# Fitting a helical minibinder to the UPF0223 protein lmo1058

This site on the bacterial UPF0223 protein lmo1058 poses a problem of mixed chemistry. An N-terminal loop exposes backbone groups that can form hydrogen bonds, while the adjoining helix sets nonpolar side chains among threonines and glutamates. A binder must cover the nonpolar surface without stranding polar groups away from water.

Target sequence: MEYSYPLNPDWTTEEMTIVVQFLEAIERAYEKGIDTLELKEKYRAFKQVVPAKGEEKRIGIDFEKASGYSAYKVMQLVKNATTSKIKMQP

Starting binder, 92 residues: MKEKYLKVLKAMAQFVEENKKMDLAKFKRKSQDKFKLESRDLSLEEIAEVLELYIEYLKEQYGKTGSEKEKRVYLQAITGAVKAKLKARAAQ

Structure prediction before any mutation:
Amino acid sequence: MEYSYPLNPDWTTEEMTIVVQFLEAIERAYEKGIDTLELKEKYRAFKQVVPAKGEEKRIGIDFEKASGYSAYKVMQLVKNATTSKIKMQP
Amino acid sequence: MKEKYLKVLKAMAQFVEENKKMDLAKFKRKSQDKFKLESRDLSLEEIAEVLELYIEYLKEQYGKTGSEKEKRVYLQAITGAVKAKLKARAAQ
Repeated sequence: MEYSYPLNPDWTTEEMTIVVQFLEAIERAYEKGIDTLELKEKYRAFKQVVPAKGEEKRIGIDFEKASGYSAYKVMQLVKNATTSKIKMQP
Repeated sequence: MKEKYLKVLKAMAQFVEENKKMDLAKFKRKSQDKFKLESRDLSLEEIAEVLELYIEYLKEQYGKTGSEKEKRVYLQAITGAVKAKLKARAAQ
């Protein structure tokens, strides 16, 4: 990976870890695919750290600028998913 | 603090200070290589512990600088350290 994650330095190390795990899950959804339940659990934990919708949107936009991966699109697919695995298509 | 942790932390702090204006992609690669070298004699548990201390140092440096370029480097270093800590914990 040749990009930085949009972490907030005011977060504790545990909070940063949770956000990194979610962003890595988004990467996996595009790259190899990820278990739907695992992704939902990572998102739920992420929302505990970032409950405000506006901050979530800013993180997603900044991450997409850096990585090309849209957390928003991934989570839209997850919301309606009936499959056990999420894999984003090109 | 264990003397071997202090050695790693001093080496990483010096590395970051010398390279805080480097291109982010180059910094990420060199920082990973530097940490791998400096921590080569540590157990996975010791790697996770020293990374916690390193993250706190980097957060402090982020807060002290007014330079946006340096802030991006410190944030990249924090990101890398958090990822490395996760890998060390998962391997235990």

All structures and binding effects described here are computational predictions, with no experimental measurement behind them.

Initially, binder helix 4 lies against target Tyr5, Leu7 and the helical face around Met16 and Val20, while binder helix 3 meets target Pro9, Trp11, Thr13 and Met16. Each step modifies the running best, which is at first the starting design.

## Step 1: Glutamine 76 to arginine and threonine 79 to isoleucine

In binder helix 4, Gln76 grazes target Tyr3 and Ser4, and Thr79 rests against target Tyr5. The double variant should bind less tightly than the running best and is set aside.

Arg76 hydrogen-bonds to the backbone of target Tyr3, and Ile79 meets target Ser4, Tyr5 and Leu7, but binder Val82 loses target Met16. That loss may outweigh the gains, though neither substitution can be blamed individually.

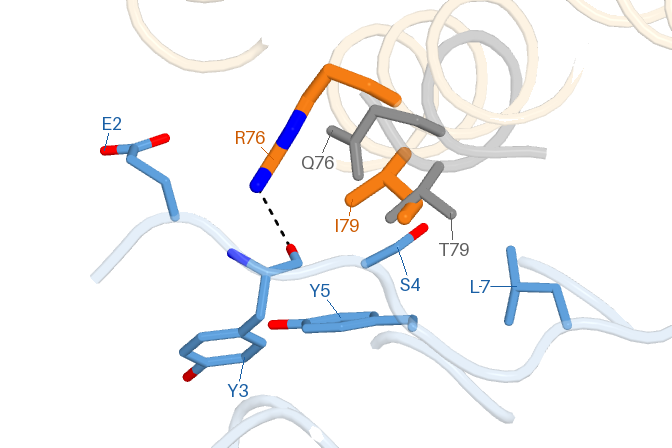
Glutamine 76 to arginine and threonine 79 to isoleucine, with old side chains gray, new ones orange, and target residues including Tyr3, Ser4 and Tyr5 blue. Dashes in these pictures mark polar contacts in a single prediction; the text goes by what most predictions agree on, which may be fewer bonds.

## Step 2: Lysine 59 to glutamate

Binder Lys59, in helix 3, hydrogen-bonds to the backbone of target Trp11 and lies against target Met16. Next to the running best, the variant is predicted to bind far worse.

No reliable binding arrangement emerges. Lysine can donate a hydrogen bond to a backbone carbonyl and glutamate cannot, so the substitution probably removes an anchor.

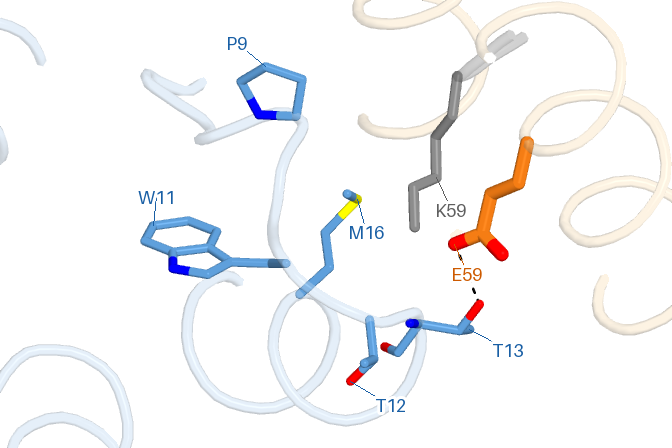
Lysine 59 to glutamate, with target Trp11, Thr13 and Met16.

## Step 3: Valine 82 to phenylalanine

Binder Val82, in helix 4, nestles among target Met16, Thr17 and Val20. With phenylalanine here, the binder is computed to be a far weaker candidate than the running best.

The variant cannot be placed on the target with confidence. The ring is probably too large for the space between the helices.

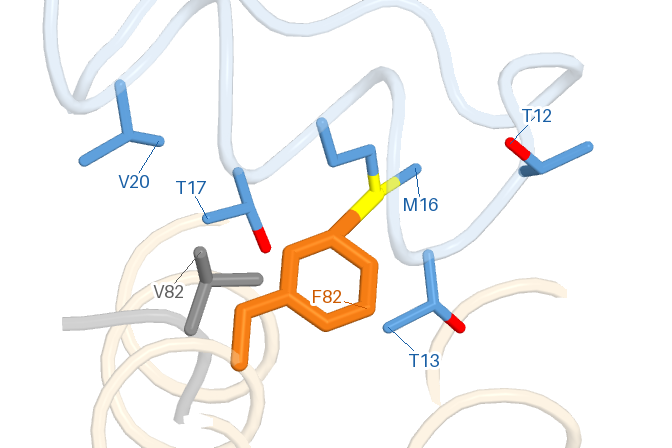
Valine 82 to phenylalanine, with target Met16, Thr17 and Val20.

## Step 4: Leucine 75 to phenylalanine

Binder Leu75, in helix 4, makes a nonpolar contact with target Leu7. With phenylalanine, predicted target engagement is greatly reduced relative to the running best.

Phe75 retains target Leu7 and also reaches target Pro9, so the contacts do not explain the decline. A rigid ring may fit awkwardly against the loop.

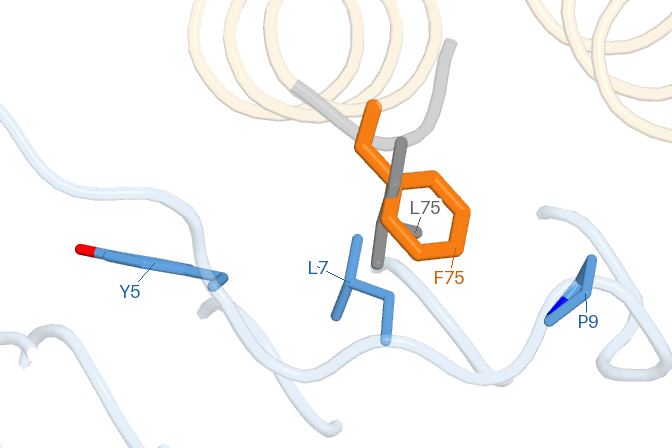
Leucine 75 to phenylalanine, with target Tyr5, Leu7 and Pro9.

## Step 5: Tyrosine 62 to arginine

Binder Tyr62, in helix 3, lies against target Pro9. The expected effect of arginine on affinity is detrimental.

Arg62 still meets the proline, and binder Thr79 gains target Leu7. However, binder Glu52, Lys59 and Leu75 lose their packing against target Thr13, Met16 and Leu7, respectively. An aromatic face suits a proline ring and may help seat the surrounding interface.

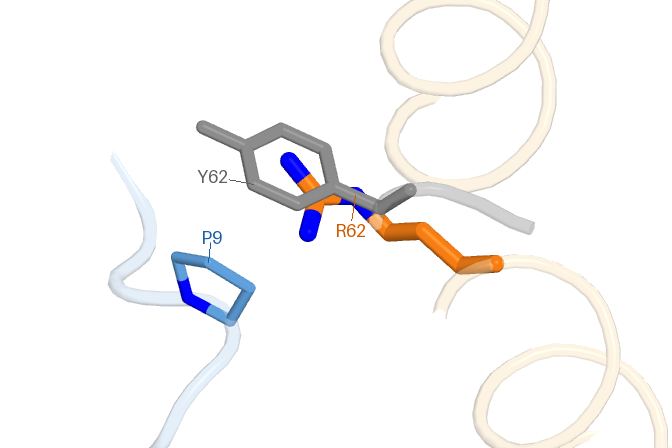
Tyrosine 62 to arginine, with target Pro9.

## Step 6: Valine 82 to alanine

This substitution shortens the binder side chain that meets target Met16, Thr17 and Val20. Modelling suggests that it severely hinders recognition of the target.

Ala82 reaches only target Val20, and binder Leu86 loses its contact with that residue. A new salt bridge from binder Lys85 to target Glu14 does not compensate. Alanine probably leaves the nonpolar center underfilled.

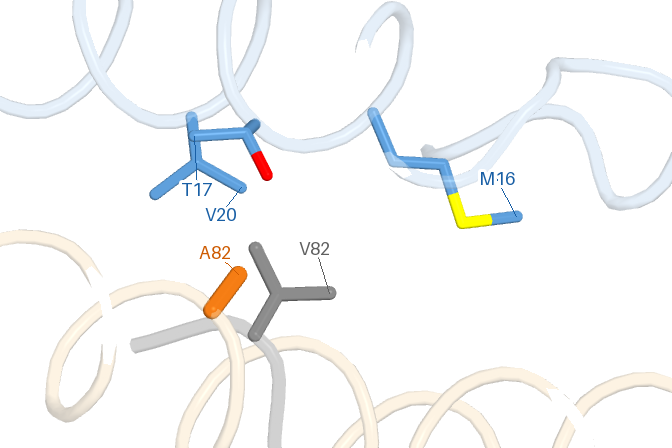
Valine 82 to alanine, with target Met16, Thr17 and Val20.

## Step 7: Valine 82 to arginine

A long, charged side chain now replaces the binder valine facing target Met16, Thr17 and Val20. The variant should bind less tightly than the running best.

The binder adopts a different orientation, with Arg82 forming salt bridges to target Glu24 and Glu27. Arginine apparently fits the original patch poorly, but finding acidic partners may explain why it costs less than phenylalanine or alanine.

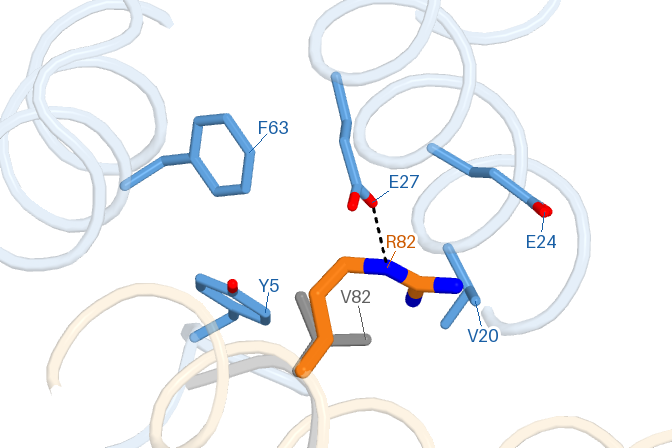
Valine 82 to arginine, with the old binder laid onto the new pose near target Val20, Glu24 and Glu27.

## Step 8: Arginine 40 to lysine

Arg40 occupies a binder loop and has no persistent contact with the target. The lysine variant is predicted to bind about as well as the running best and is not retained.

Lys40 likewise finds no partner, although binder Leu86 loses target Val20. Preserving the charge away from the interface plausibly changes little.

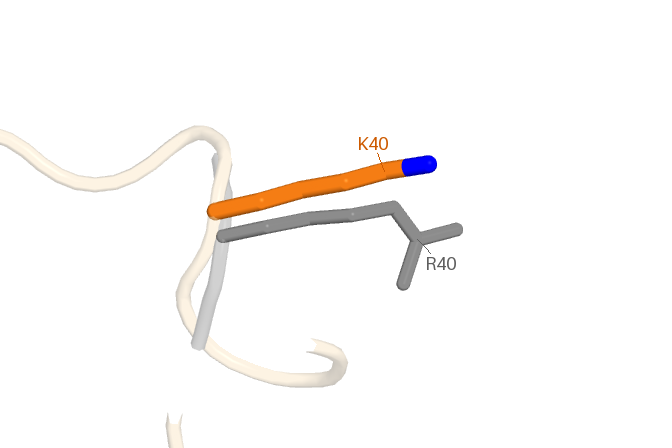
Arginine 40 to lysine, with no target residue near enough to be drawn.

## Step 9: Lysine 28 to serine and valine 82 to tyrosine

Binder Lys28, in helix 2, brushes target Glu2 and Tyr3, while binder Val82 contacts target Met16, Thr17 and Val20. The binder with both substitutions is a far weaker predicted candidate than the running best.

No dependable complex is found. Crowding by tyrosine would agree with the phenylalanine result at position 82, but the serine's contribution cannot be separated.

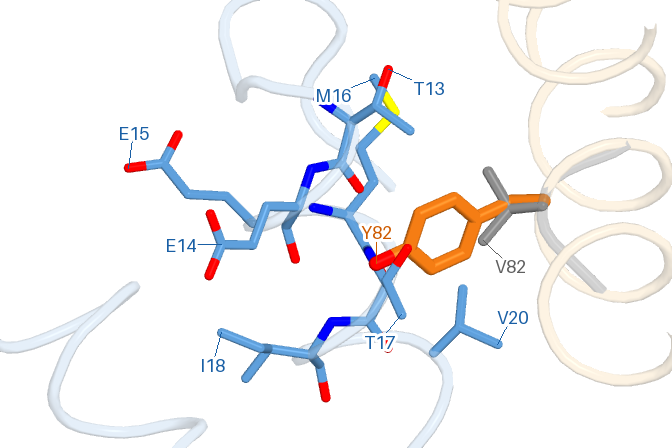
Valine 82 to tyrosine, with the variant laid onto the earlier design's pose near target Met16, Thr17 and Val20.

## Step 10: Glutamate 56 to glycine and lysine 59 to tyrosine

In binder helix 3, Glu56 hydrogen-bonds to target Thr13, and Lys59 engages the target's Trp11 backbone and Met16. Computed target engagement falls sharply relative to the running best.

The variant's placement is uncertain. Both original hydrogen-bonding side chains are gone, and glycine may also loosen the helix, so either substitution could be responsible. The starting design remains the running best.

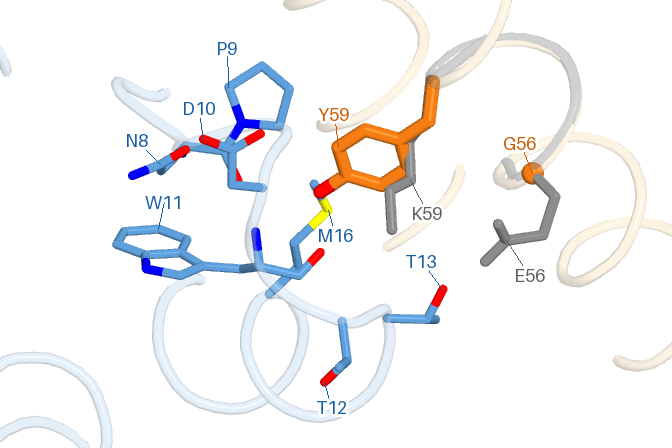
Glutamate 56 to glycine and lysine 59 to tyrosine, with the variant laid onto the earlier design's pose near target Trp11, Thr13 and Met16.

## Step 11: Lysine 28 to glycine

Binder Lys28, which only skims target Glu2 and Tyr3, now loses its side chain altogether. The expected effect on affinity is strongly beneficial, and the variant becomes the running best.

Gly28 makes only faint contact with target Met1, but binder Thr79 gains a hydrogen bond to the backbone of target Tyr5. Removing bulk may let the target's N-terminal segment settle against helix 4.

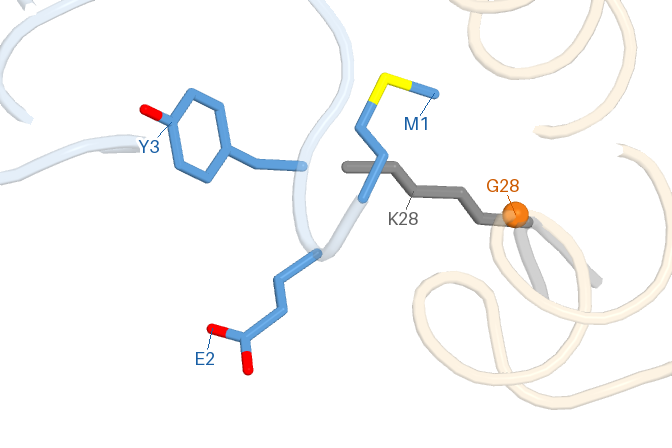
Lysine 28 to glycine, with target Met1, Glu2 and Tyr3.

## Step 12: Isoleucine 55 to valine

Binder Ile55, in helix 3, has marginal contact with target Thr13. Modelling suggests that shortening it by one carbon greatly hinders recognition.

Val55 keeps that marginal contact, but binder Lys59 and Val82 both lose target Met16, and binder Thr79 loses its bond to target Tyr5. Isoleucine may act indirectly, supporting the helices that present these residues.

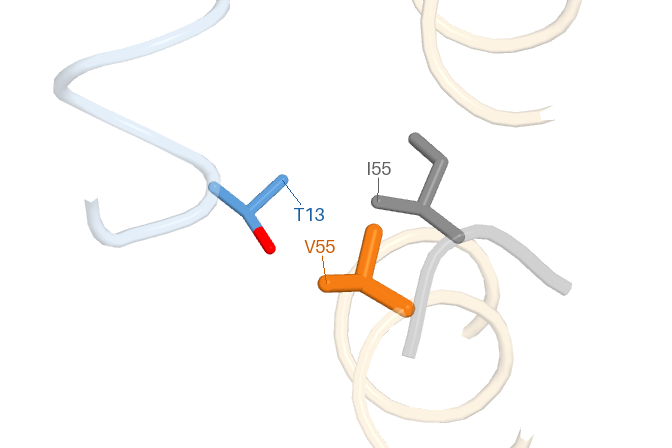
Isoleucine 55 to valine, with target Thr13.

## Step 13: Leucine 75 to valine

Binder Leu75, which rests on target Leu7, is exchanged for a shorter residue. The variant should bind much less tightly than the running best.

Val75 only grazes target Ser4, Tyr5 and Leu7. Binder Gln76 and Thr79 also lose their hydrogen bonds to the backbones of target Ser4 and Tyr5, respectively. Valine seems too short to hold this loop in place.

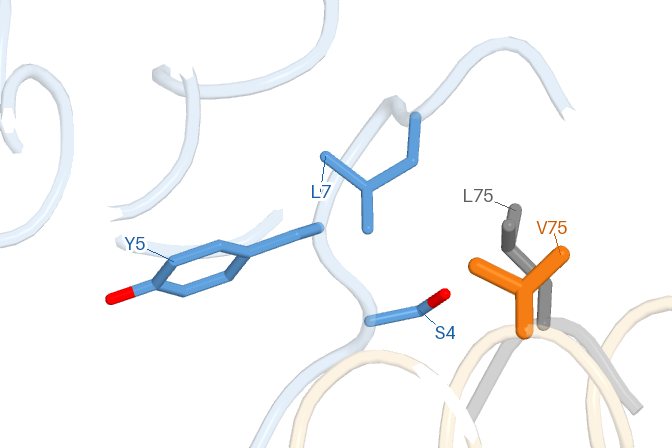
Leucine 75 to valine, with target Ser4, Tyr5 and Leu7.

## Step 14: Glutamine 32 to asparagine and glutamate 56 to aspartate

Binder Gln32, in helix 2, lightly touches target Met1, and binder Glu56 hydrogen-bonds to target Thr13. Next to the running best, the double variant is predicted to bind worse.

Neither new residue maintains a target contact. Each keeps its functional group on a chain one methylene shorter, which suggests insufficient reach, although their separate costs are unknown.

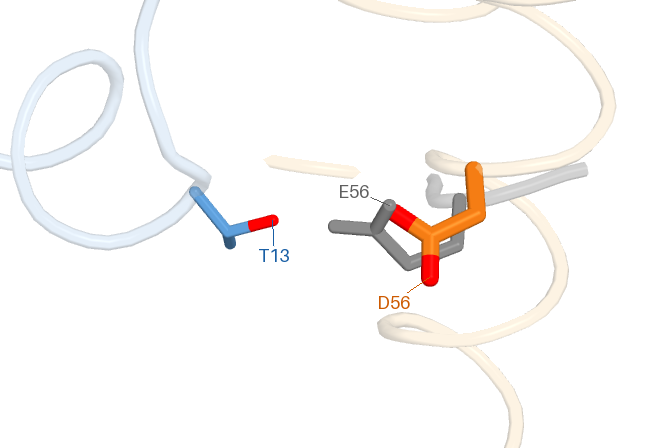
Glutamate 56 to aspartate, with target Thr13.

## Step 15: Glutamine 76 to methionine

In the running best, binder Gln76 lies against target Ser4 and hydrogen-bonds to its backbone. The binder with methionine is a stronger predicted candidate, so Met76 is carried forward with Gly28.

Met76 gives up the hydrogen bond but spreads across target Met1, Tyr3 and Ser4. Binder Arg29 gains a salt bridge to target Glu2, and binder Gln32 bonds to the backbone of target Met1. A flexible nonpolar chain may help gather the target's N-terminus against helices 2 and 4.

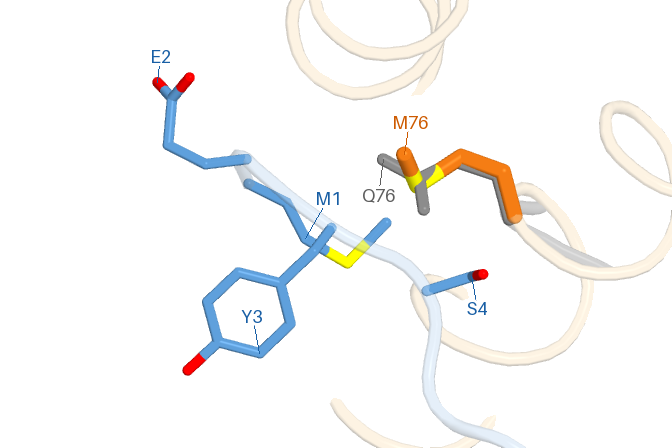
Glutamine 76 to methionine, with target Met1, Glu2, Tyr3 and Ser4.

## Step 16: Leucine 75 to isoleucine and lysine 85 to leucine

In binder helix 4, Leu75 contacts target Leu7, and Lys85 now rests against target Thr13. Predicted target engagement improves relative to the running best, and both substitutions are kept.

Ile75 sits against target Pro9, while Leu85 scarcely reaches target Thr13 and Thr17. Binder Arg89 gains a salt bridge to target Glu14, although binder Glu52 also approaches that negative charge and loses its packing against target Thr13. The salt bridge or the altered loop packing may supply the gain, but neither substitution is tested alone.

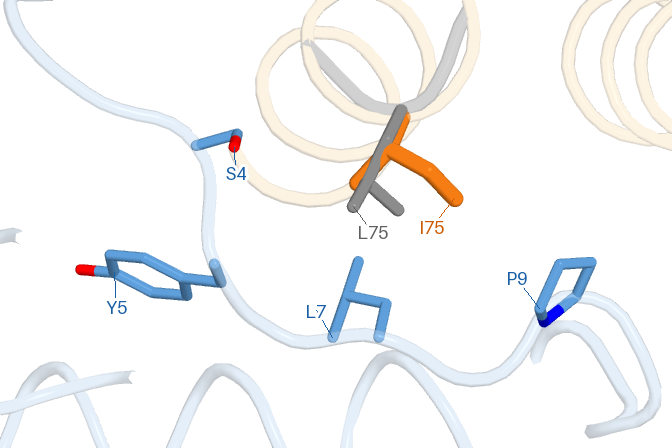
Leucine 75 to isoleucine, with target Tyr5, Leu7 and Pro9.

## Step 17: Arginine 29 to lysine

Binder Arg29, in helix 2, forms a salt bridge with target Glu2. Essentially no effect on affinity is expected from lysine, and arginine stays.

Lys29 loses the bridge and merely brushes target Met1. This peripheral ion pair probably contributes little, perhaps because water competes for both charges.

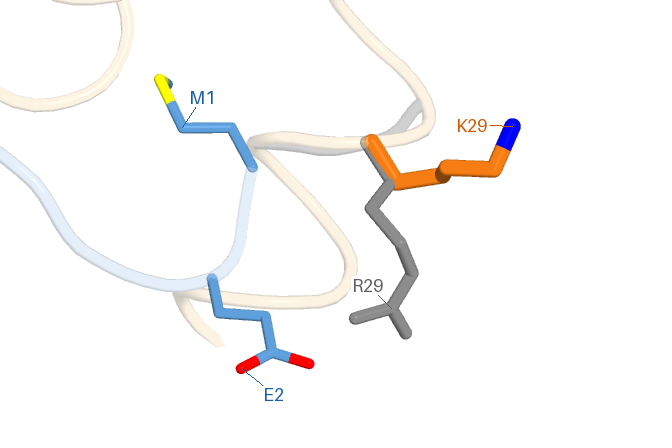
Arginine 29 to lysine, with target Met1 and Glu2.

## Step 18: Alanine 25 to glutamate

Binder Ala25, in helix 2, sits against target Glu2. Modelling suggests that glutamate leaves recognition about the same, so the running best is unchanged.

Glu25 still contacts target Glu2 despite their like charges, and binder Arg29 loses its salt bridge. Charge pairing again appears to matter little at this edge.

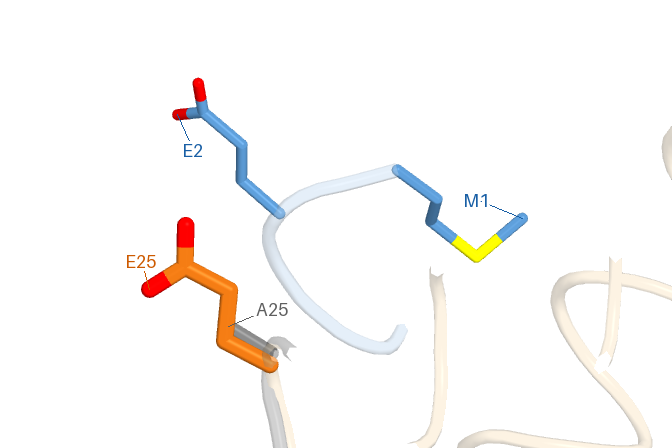
Alanine 25 to glutamate, with target Met1 and Glu2.

## The resulting design

The overall best carries lysine 28 to glycine, leucine 75 to isoleucine, glutamine 76 to methionine and lysine 85 to leucine. It is predicted to bind far better than the starting design, and its interface is modelled with confidence.

Final sequence: MKEKYLKVLKAMAQFVEENKKMDLAKFGRKSQDKFKLESRDLSLEEIAEVLELYIEYLKEQYGKTGSEKEKRVYIMAITGAVKALLKARAAQ

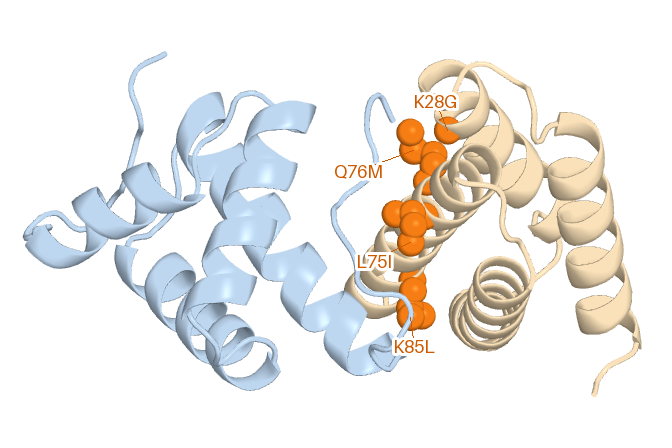
The whole final complex, with the target pale blue, the binder pale orange, and side chains that differ from the start as orange spheres.

## What this target wants from a binder

The predictions favor a closely fitted nonpolar center, with binder Ile78, Val82 and Leu86 covering the target helix around Met16, Thr17 and Val20. At position 82, valine outperforms alanine, phenylalanine and arginine. Position 75 appears to need a medium aliphatic side chain: leucine serves, as does isoleucine alongside Leu85, whereas valine and phenylalanine fare poorly.

On binder helix 3, the predictions favor Lys59 to bond with the target's Trp11 backbone, aromatic Tyr62 against target Pro9, and Ile55 as likely support. Binder Glu56 reaches target Thr13, though its value is tested only in paired substitutions.

Near the target's N-terminus, they favor glycine at binder position 28 and flexible, nonpolar methionine at 76, with binder Thr79 and Lys83 hydrogen-bonding to target Tyr5. Binder Lys83 and Arg89 pair with target Glu24 and Glu14, respectively, while charge near target Glu2 seems unimportant. The main changes to avoid, on these predictions, are reversing the charge at binder position 59, shortening Ile55, and overfilling or underfilling positions 75 and 82.